Side-chain requirements for a nanobody against a rhodanese domain-containing protein

This site on a rhodanese domain-containing protein from Eubacteriales posed a mixed chemical problem: a binder had to cover exposed hydrophobic side chains while accommodating the backbone groups and charges beside them. All structures and binding outcomes here were a model's predictions, not measurements.

Target sequence: MGIFDRFKVLTVNDAINESRTDKNAVLIDIRAKDVYKRGYISGSINIPMTQLELIEKRVPDKEKKIYIVGSYDNEPKKAAKKLKKMGYENAIPGGRMEEHEGPLKKMK

Starting nanobody sequence: QLQLVESGGGLVQAGGSMRLSCAASGTISLLIMGWHRQAPGKQRELVAKIILGSINLDDSVKGRFTISRDNTKNTVYLQMNSLKVEDTAVYYCAAYNLVGPGHVYWGQGTQVTVSS

Folding the sequences together gives this model.
């Protein structure tokens, strides 16, 4: 890991904090629905990587900043590229949920 | 092409304070901004970075340094308090575009010398 990798990388915690600081931002979790239900960040919206077109219904304002968290298999960078092609110019890749060390909510 | 210009460095006594400024030639609202430092014979290391609302400080400077930004002036500040001789280094401003390609922009550096 080069010395500049820490500078360029948004961690999951960075994405959470940025999405909560900016009222014009949303936090999107691109993991599969069953994975999300077992542990998710409070206030995040689940839009699985395989169903990214759902963002047009869930977040119709394309000017919003979209902070994306994902997983090893569902990389936020790939999702950000797809969302930008759909008109979400402010799609910002965040970290992977496997690296999160704080509290998570669960659905029953 | 984003340009970064540091100012505020110089000589200061141990225990003193100093404020570094980094003026950007363009809008910084979607940039990660930060400060790195390089002491003689050492590798350049990240000291502090700031995103919009998130601040990350190296453990060696927590409680002594703060970082802030003024988006209207396109400027980032590093406030250094309780300076130690080991803080002596060239301090470099850096920027990285959150939504763009993976290039880091660097300033020319400003010398900070802390004397005992």
């Amino acid at each position: 890991m080069g010395i500049f990798d820490r500078f360029k990388v948004l961690t999951v915690n960075d994405a959470i904090n940025e999405s909560r600081t900016d009222k014009n931002a949303v936090l999107i979790d691109i993991r599969a629905k069953d994975v999300y239900k077992r542990g998710y960040i409070s206030g995040s919206i689940n839009i699985p990587m395989t169903q990214l077109e759902l963002i047009e219904k869930r977040v119709p304002d394309k000017e919003k900043k979209i902070y994306i968290v994902g997983s090893y298999d569902n990389e936020p960078k790939k999702a950000a590229k797809k969302l930008k092609k759909m008109g979400y110019e402010n799609a910002i890749p965040g970290g992977r949920m496997e690296e999160h060390e704080g509290p998570l909510k669960k659905m029953k | 092409q984003l340009q970064l210009v540091e100012s505020g460095g110089g000589l200061v006594q141990a225990g003193g304070s100093m404020r570094l400024s980094c003026a950007a030639s363009g809008t910084i609202s979607l940039l990660i901004m930060g400060w790195h430092r390089q002491a003689p014979g050492k590798q350049r290391e990240l000291v502090a970075k700031i995103i919009l609302g998130s601040i990350n400080l190296d453990d060696s400077v927590k409680g002594r340094f703060t970082i802030s930004r003024d988006n209207t002036k396109n400027t980032v500040y590093l406030q250094m308090n309780s300076l130690k001789v080991e803080d002596t280094a060239v301090y470099y401003c850096a920027a990285y575009n959150l939504v763009g390609p993976g290039h880091v922009y660097w300033g020319q550096g400003t010398q900070v010398t802390v004397s005992s």

Numbering ran sequentially along each chain, without an antibody scheme. Initially, binder I32, H36, L46, K49, A94, Y96 and V104 surrounded target F7. The binder's CDR2 loop met the target helix carrying D14 and E18, while CDR3 reached target L10, N90 and I92. This design was the first lead.

Trial 1 changed binder N to S at position 56 and D to R at position 58, which had grazed target D14 and R6, respectively. The target was predicted to find this an essentially unchanged partner, and the current lead stayed. Both new residues met target F7, and R58 formed a salt bridge with target D5. However, the pose shifted and binder I32 and H36 left F7, perhaps cancelling the gains.

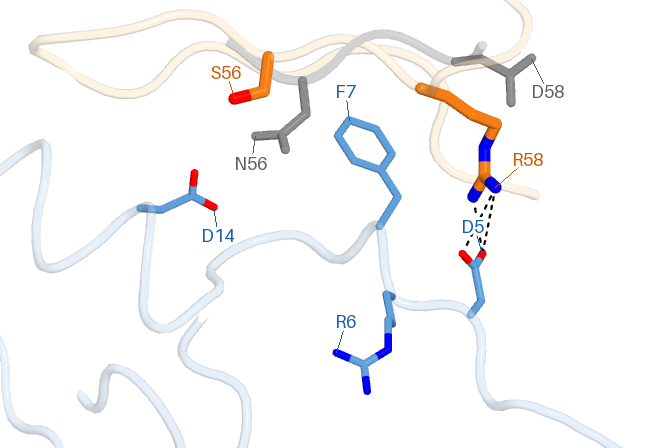
N to S at position 56 and D to R at position 58, with old side chains gray, new ones orange and target D5, R6, F7 and D14 blue. The close-ups each come from a single predicted structure, whose polar contacts are dashed; the text goes by what most predictions agree on, which may be fewer bonds.

Trial 2 changed V to E at position 99, which had rested against target N90 and I92. In silico, the edit lowered affinity, and it was dropped. No reliable pose emerged, but a carboxylate probably suited the hydrophobic I92 poorly.

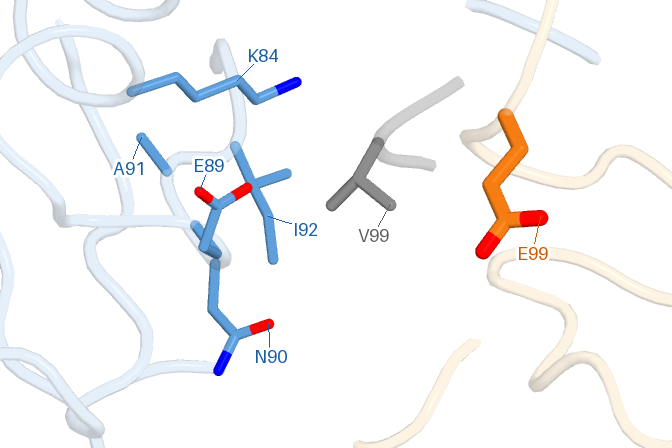
V to E at position 99, overlaid on the earlier pose, with target K84, N90 and I92.

Trial 3 changed H to E at position 103, which had made no lasting target contact. The binder's modelled grip tightened, and this variant became the current lead. Binder E103 also lacked a steady partner, although binder L52 gained contact with target D22. The contacts did not clearly explain the improvement.

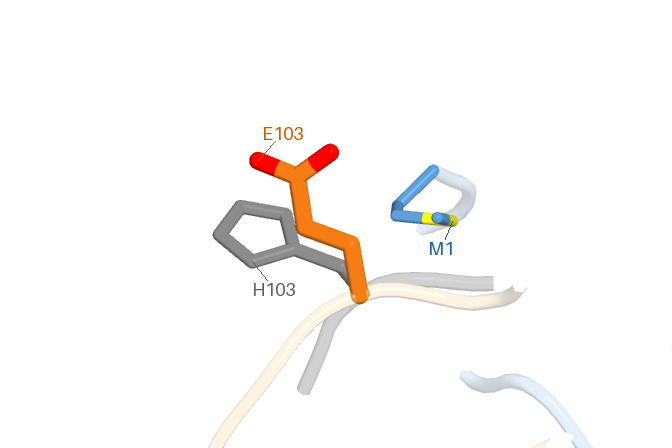
H to E at position 103, with target M1.

Trial 4 changed L to G at position 52 and S to T at position 54. Both backbones had hydrogen-bonded to target E18, with the leucine touching target T21 and D22 and the serine bonding to target D14. In predicted binding, the variant was on par with the current lead, which stayed. Glycine only brushed E18, whereas threonine added hydrogen bonds to target N17 and E18, possibly compensating.

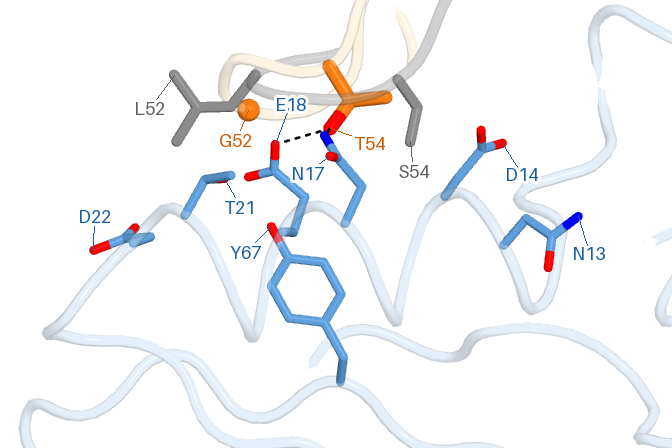
L to G at position 52 and S to T at position 54, with target D14, N17, E18 and T21.

Trial 5 changed Y to E at position 96, which had lain against target F7 and K8, and P to T at position 101, which had no regular partner. The computed complex was far less stable, and neither edit was kept. The pose was uncertain; replacing an aromatic ring with a charge beside F7 was a plausible cause.

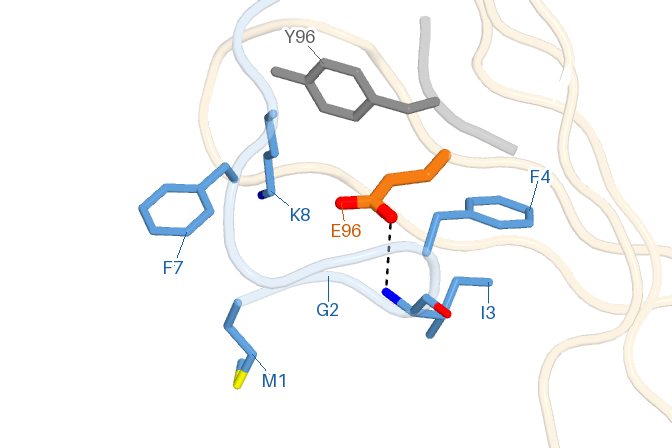
Y to E at position 96, with target F4, F7 and K8.

Trial 6 changed L to G at position 52 and G to Q at position 53. Both backbones had bonded to target E18, and the leucine had covered target T21 and D22. The target was expected to find this a looser partner, so the current lead stood. Glutamine retained its backbone bond, but binder G52 lost the leucine's contacts and binder I51 left E18, suggesting a less well seated loop.

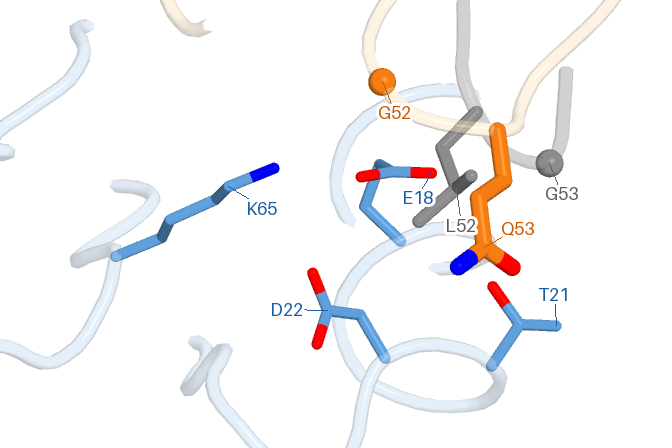
L to G at position 52 and G to Q at position 53, with target E18, T21 and D22.

Trial 7 changed N to R at position 56, which had hydrogen-bonded to target D14. In silico, affinity fell sharply, and the edit was discarded. Arginine formed a salt bridge with D14, but binder L52 lost its bond to target E18 and its packing against T21 and D22. The longer side chain may have displaced the loop.

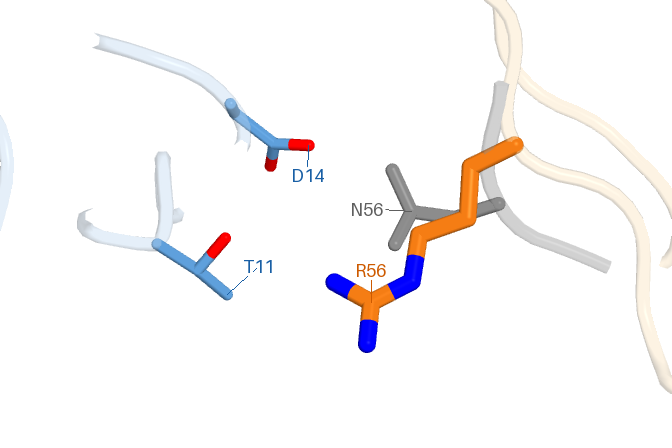
N to R at position 56, with target T11 and D14.

Trial 8 changed L to K at position 52, previously against target E18, T21 and D22, and N to K at position 56, previously bonded to target D14. The predicted grip loosened greatly, and both edits were dropped. No dependable pose showed why, but nearby acidic residues were evidently not enough to favor these lysines.

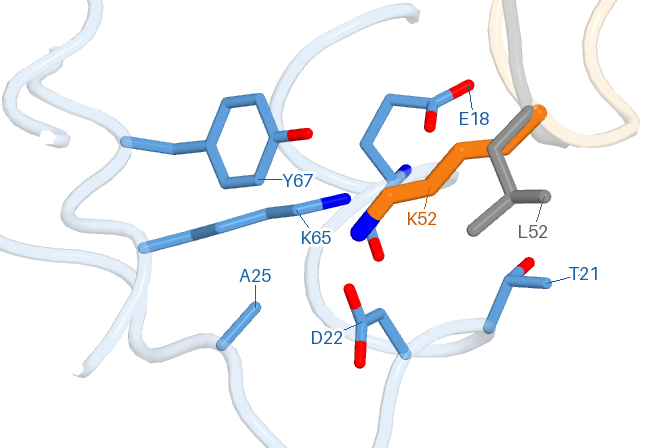
L to K at position 52, overlaid on the earlier pose, with target E18, D22 and K65.

Trial 9 changed G to N at position 53, whose backbone had bonded to target E18, and L to I at position 98, which had touched target L10 and I92. In binding, the variant was presumably superior to the current lead, and replaced it. Asparagine added hydrogen bonds to target E18 and T21, isoleucine kept the leucine's partners, and the backbone of binder G100 bonded to target K84. The added bonds probably helped, though neither edit was tested alone.

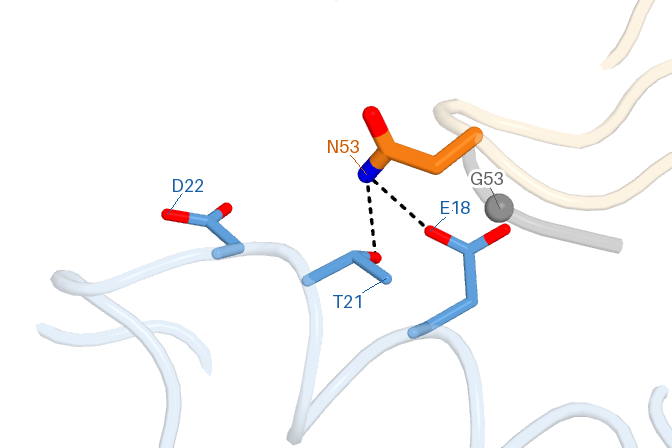
G to N at position 53, with target E18, T21 and D22.

Trial 10 changed G to L at position 34, which had grazed target F7, and Y to E at position 96, which had contacted target F7 and K8. Following these edits, the modelled complex was much less stable, and the current lead stayed. The pose was unresolved, but either crowding or charge near F7 could have been responsible.

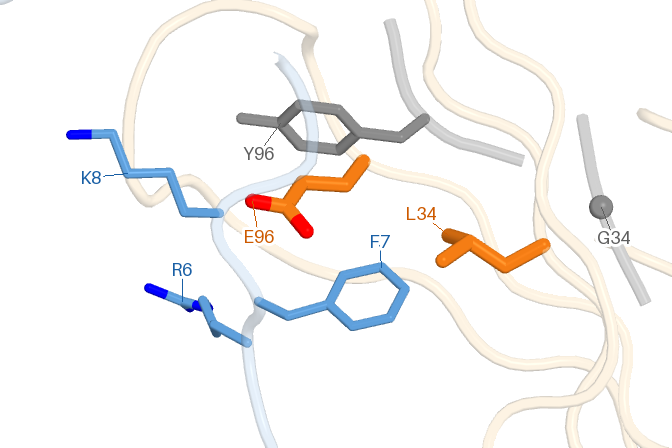
G to L at position 34 and Y to E at position 96, with target R6, F7 and K8.

Trial 11 changed L to G at position 52, by then contacting target E18 and K65, and P to S at position 101, which had skimmed target K84. The target was predicted to find this a far looser partner, and the edits were dropped. Neither new residue made substantial contact, and binder N53 lost a bond to target E18 and its packing on T21. Greater flexibility in either loop may have contributed.

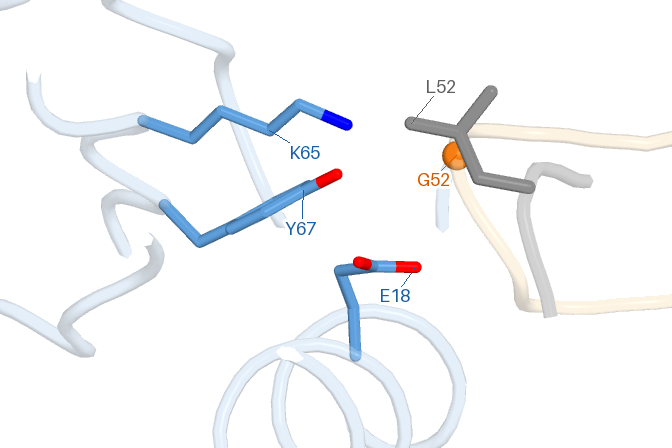
L to G at position 52, with target E18, K65 and Y67.

Trial 12 changed L to E at position 52, which had met target E18 and K65, and I to L at position 98, which had covered target L10 and I92. Computed affinity dropped steeply, and neither edit was retained. No trustworthy pose resulted. Since earlier leads had accommodated L98, repulsion between binder E52 and target E18 seemed the likelier cause.

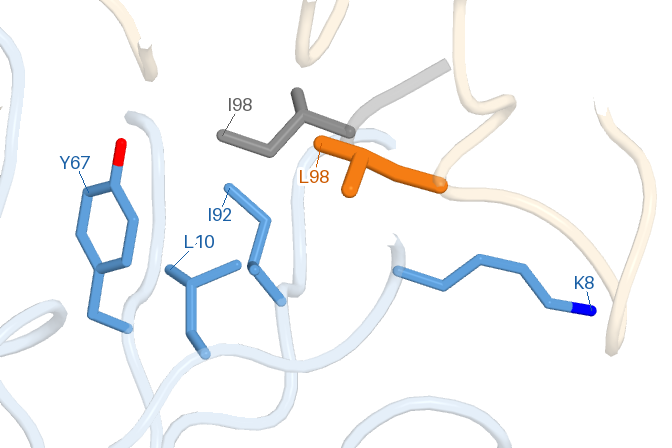
I to L at position 98, overlaid on the earlier pose, with target L10 and I92.

Trial 13 changed G to L at position 34, in glancing contact with target F7, and N to Y at position 56, bonded to target D14. The modelled grip loosened markedly, and the current lead stood. In a shifted pose, leucine met target F4 and V9, tyrosine had no steady partner, and binder I32 and L46 left F7. Added bulk at either position may have forced the shift.

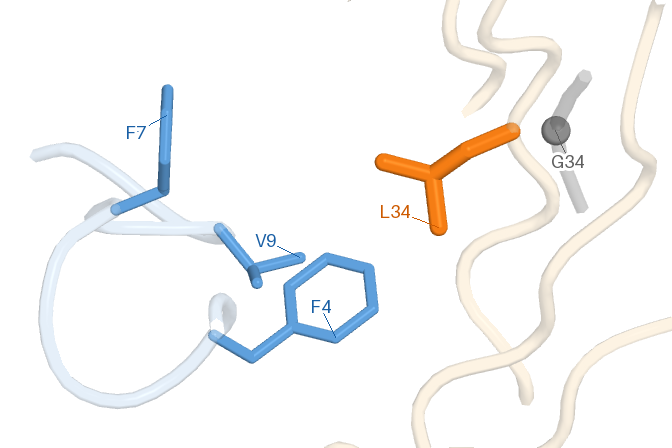
G to L at position 34, with target F4, F7 and V9.

Trial 14 changed K to F at position 49, which had bonded to the target backbone at R6, F7 and V9, and L to F at position 52, which had contacted target E18 and K65. In predicted binding, the variant was far inferior to the current lead and was set aside. Its placement was uncertain, but a phenyl ring cannot donate lysine's hydrogen bonds, a likely contributor.

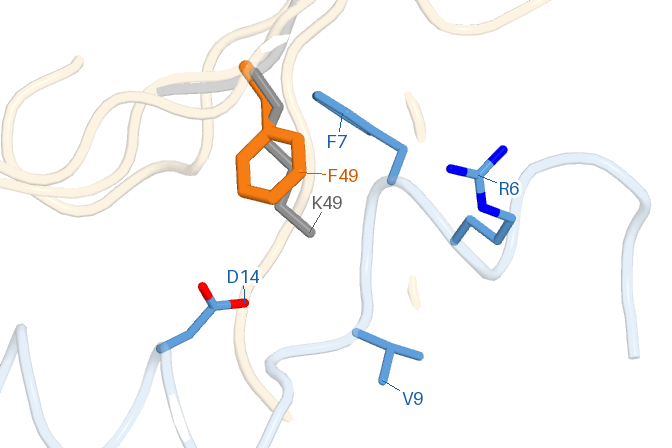
K to F at position 49, overlaid on the earlier pose, with target R6, F7 and V9.

Trial 15 changed S to T at position 54, hydrogen-bonded to target N17 and E18, and Y to F at position 96, lying against target F7 and K8. The computed complex was more stable, and the variant became the current lead. Threonine kept the bonds and added packing against E18, while phenylalanine preserved the ring's contacts. The added methyl, the missing hydroxyl or both may have improved the nonpolar fit.

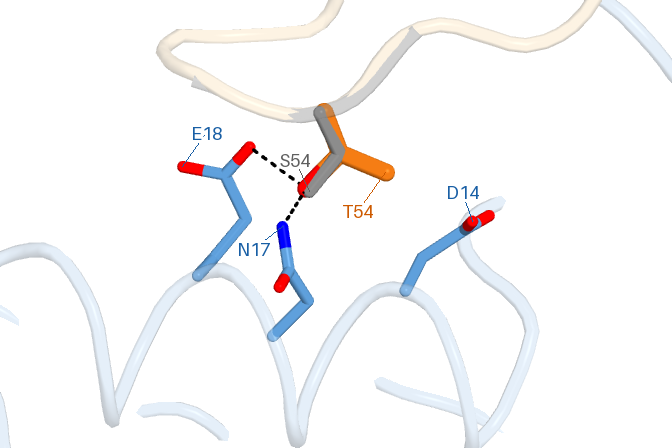
S to T at position 54, with target D14, N17 and E18.

Trial 16 changed I to H at position 51, which had touched target L10, D14 and E18, and V to W at position 104, which had flanked target F7 and K8. The target was expected to find this a much looser partner, and neither edit was kept. No convincing pose emerged; histidine's polarity or tryptophan's size may have disrupted close packing.

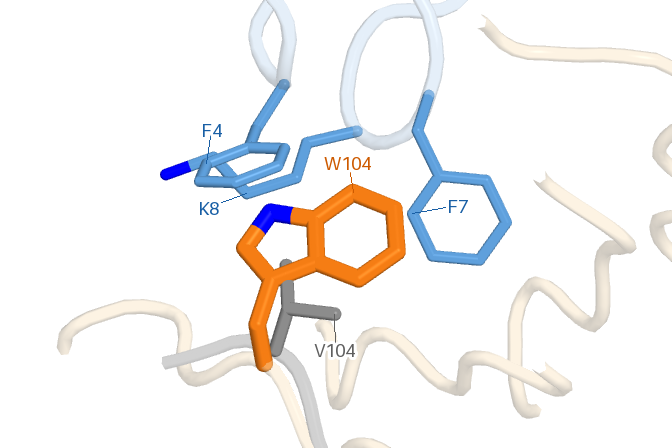
V to W at position 104, overlaid on the earlier pose, with target F4, F7 and K8.

The best design came from trial 15 and ranked far above the start in predicted binding, with a confidently modelled interface. It carried N53, T54, F96, I98 and E103.

Final nanobody sequence: QLQLVESGGGLVQAGGSMRLSCAASGTISLLIMGWHRQAPGKQRELVAKIILNTINLDDSVKGRFTISRDNTKNTVYLQMNSLKVEDTAVYYCAAFNIVGPGEVYWGQGTQVTVSS

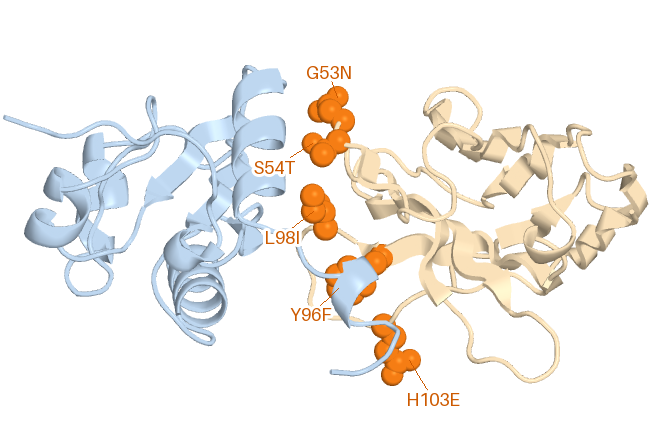
The whole final complex, with the target pale blue, the binder pale orange and side chains differing from the start as orange spheres.

Overall, the predictions favored a largely nonpolar pocket around target F7, including binder I32, L46, A94, V104 and an aromatic ring at position 96, with binder K49 bonding to the target backbone. Against target I92, they favored branched hydrophobic residues at binder positions 98 and 99. Along the target helix, they favored aliphatic residues at binder positions 51 and 52 and compact hydrogen-bonding ones at 53, 54 and 56. Glutamate was preferred at binder position 103 for unclear reasons.

The clearest things to avoid in the binder were glutamate at 99 and arginine at 56, each tested alone. Paired edits argued less directly against charge at 52 or 96, bulk at 34 or 104, and loss of K49 or I51. Glycine at 52 broke even only alongside threonine at 54. The predictions thus favored modest additions that preserved the packing around target F7 and the hydrogen bonds to target E18.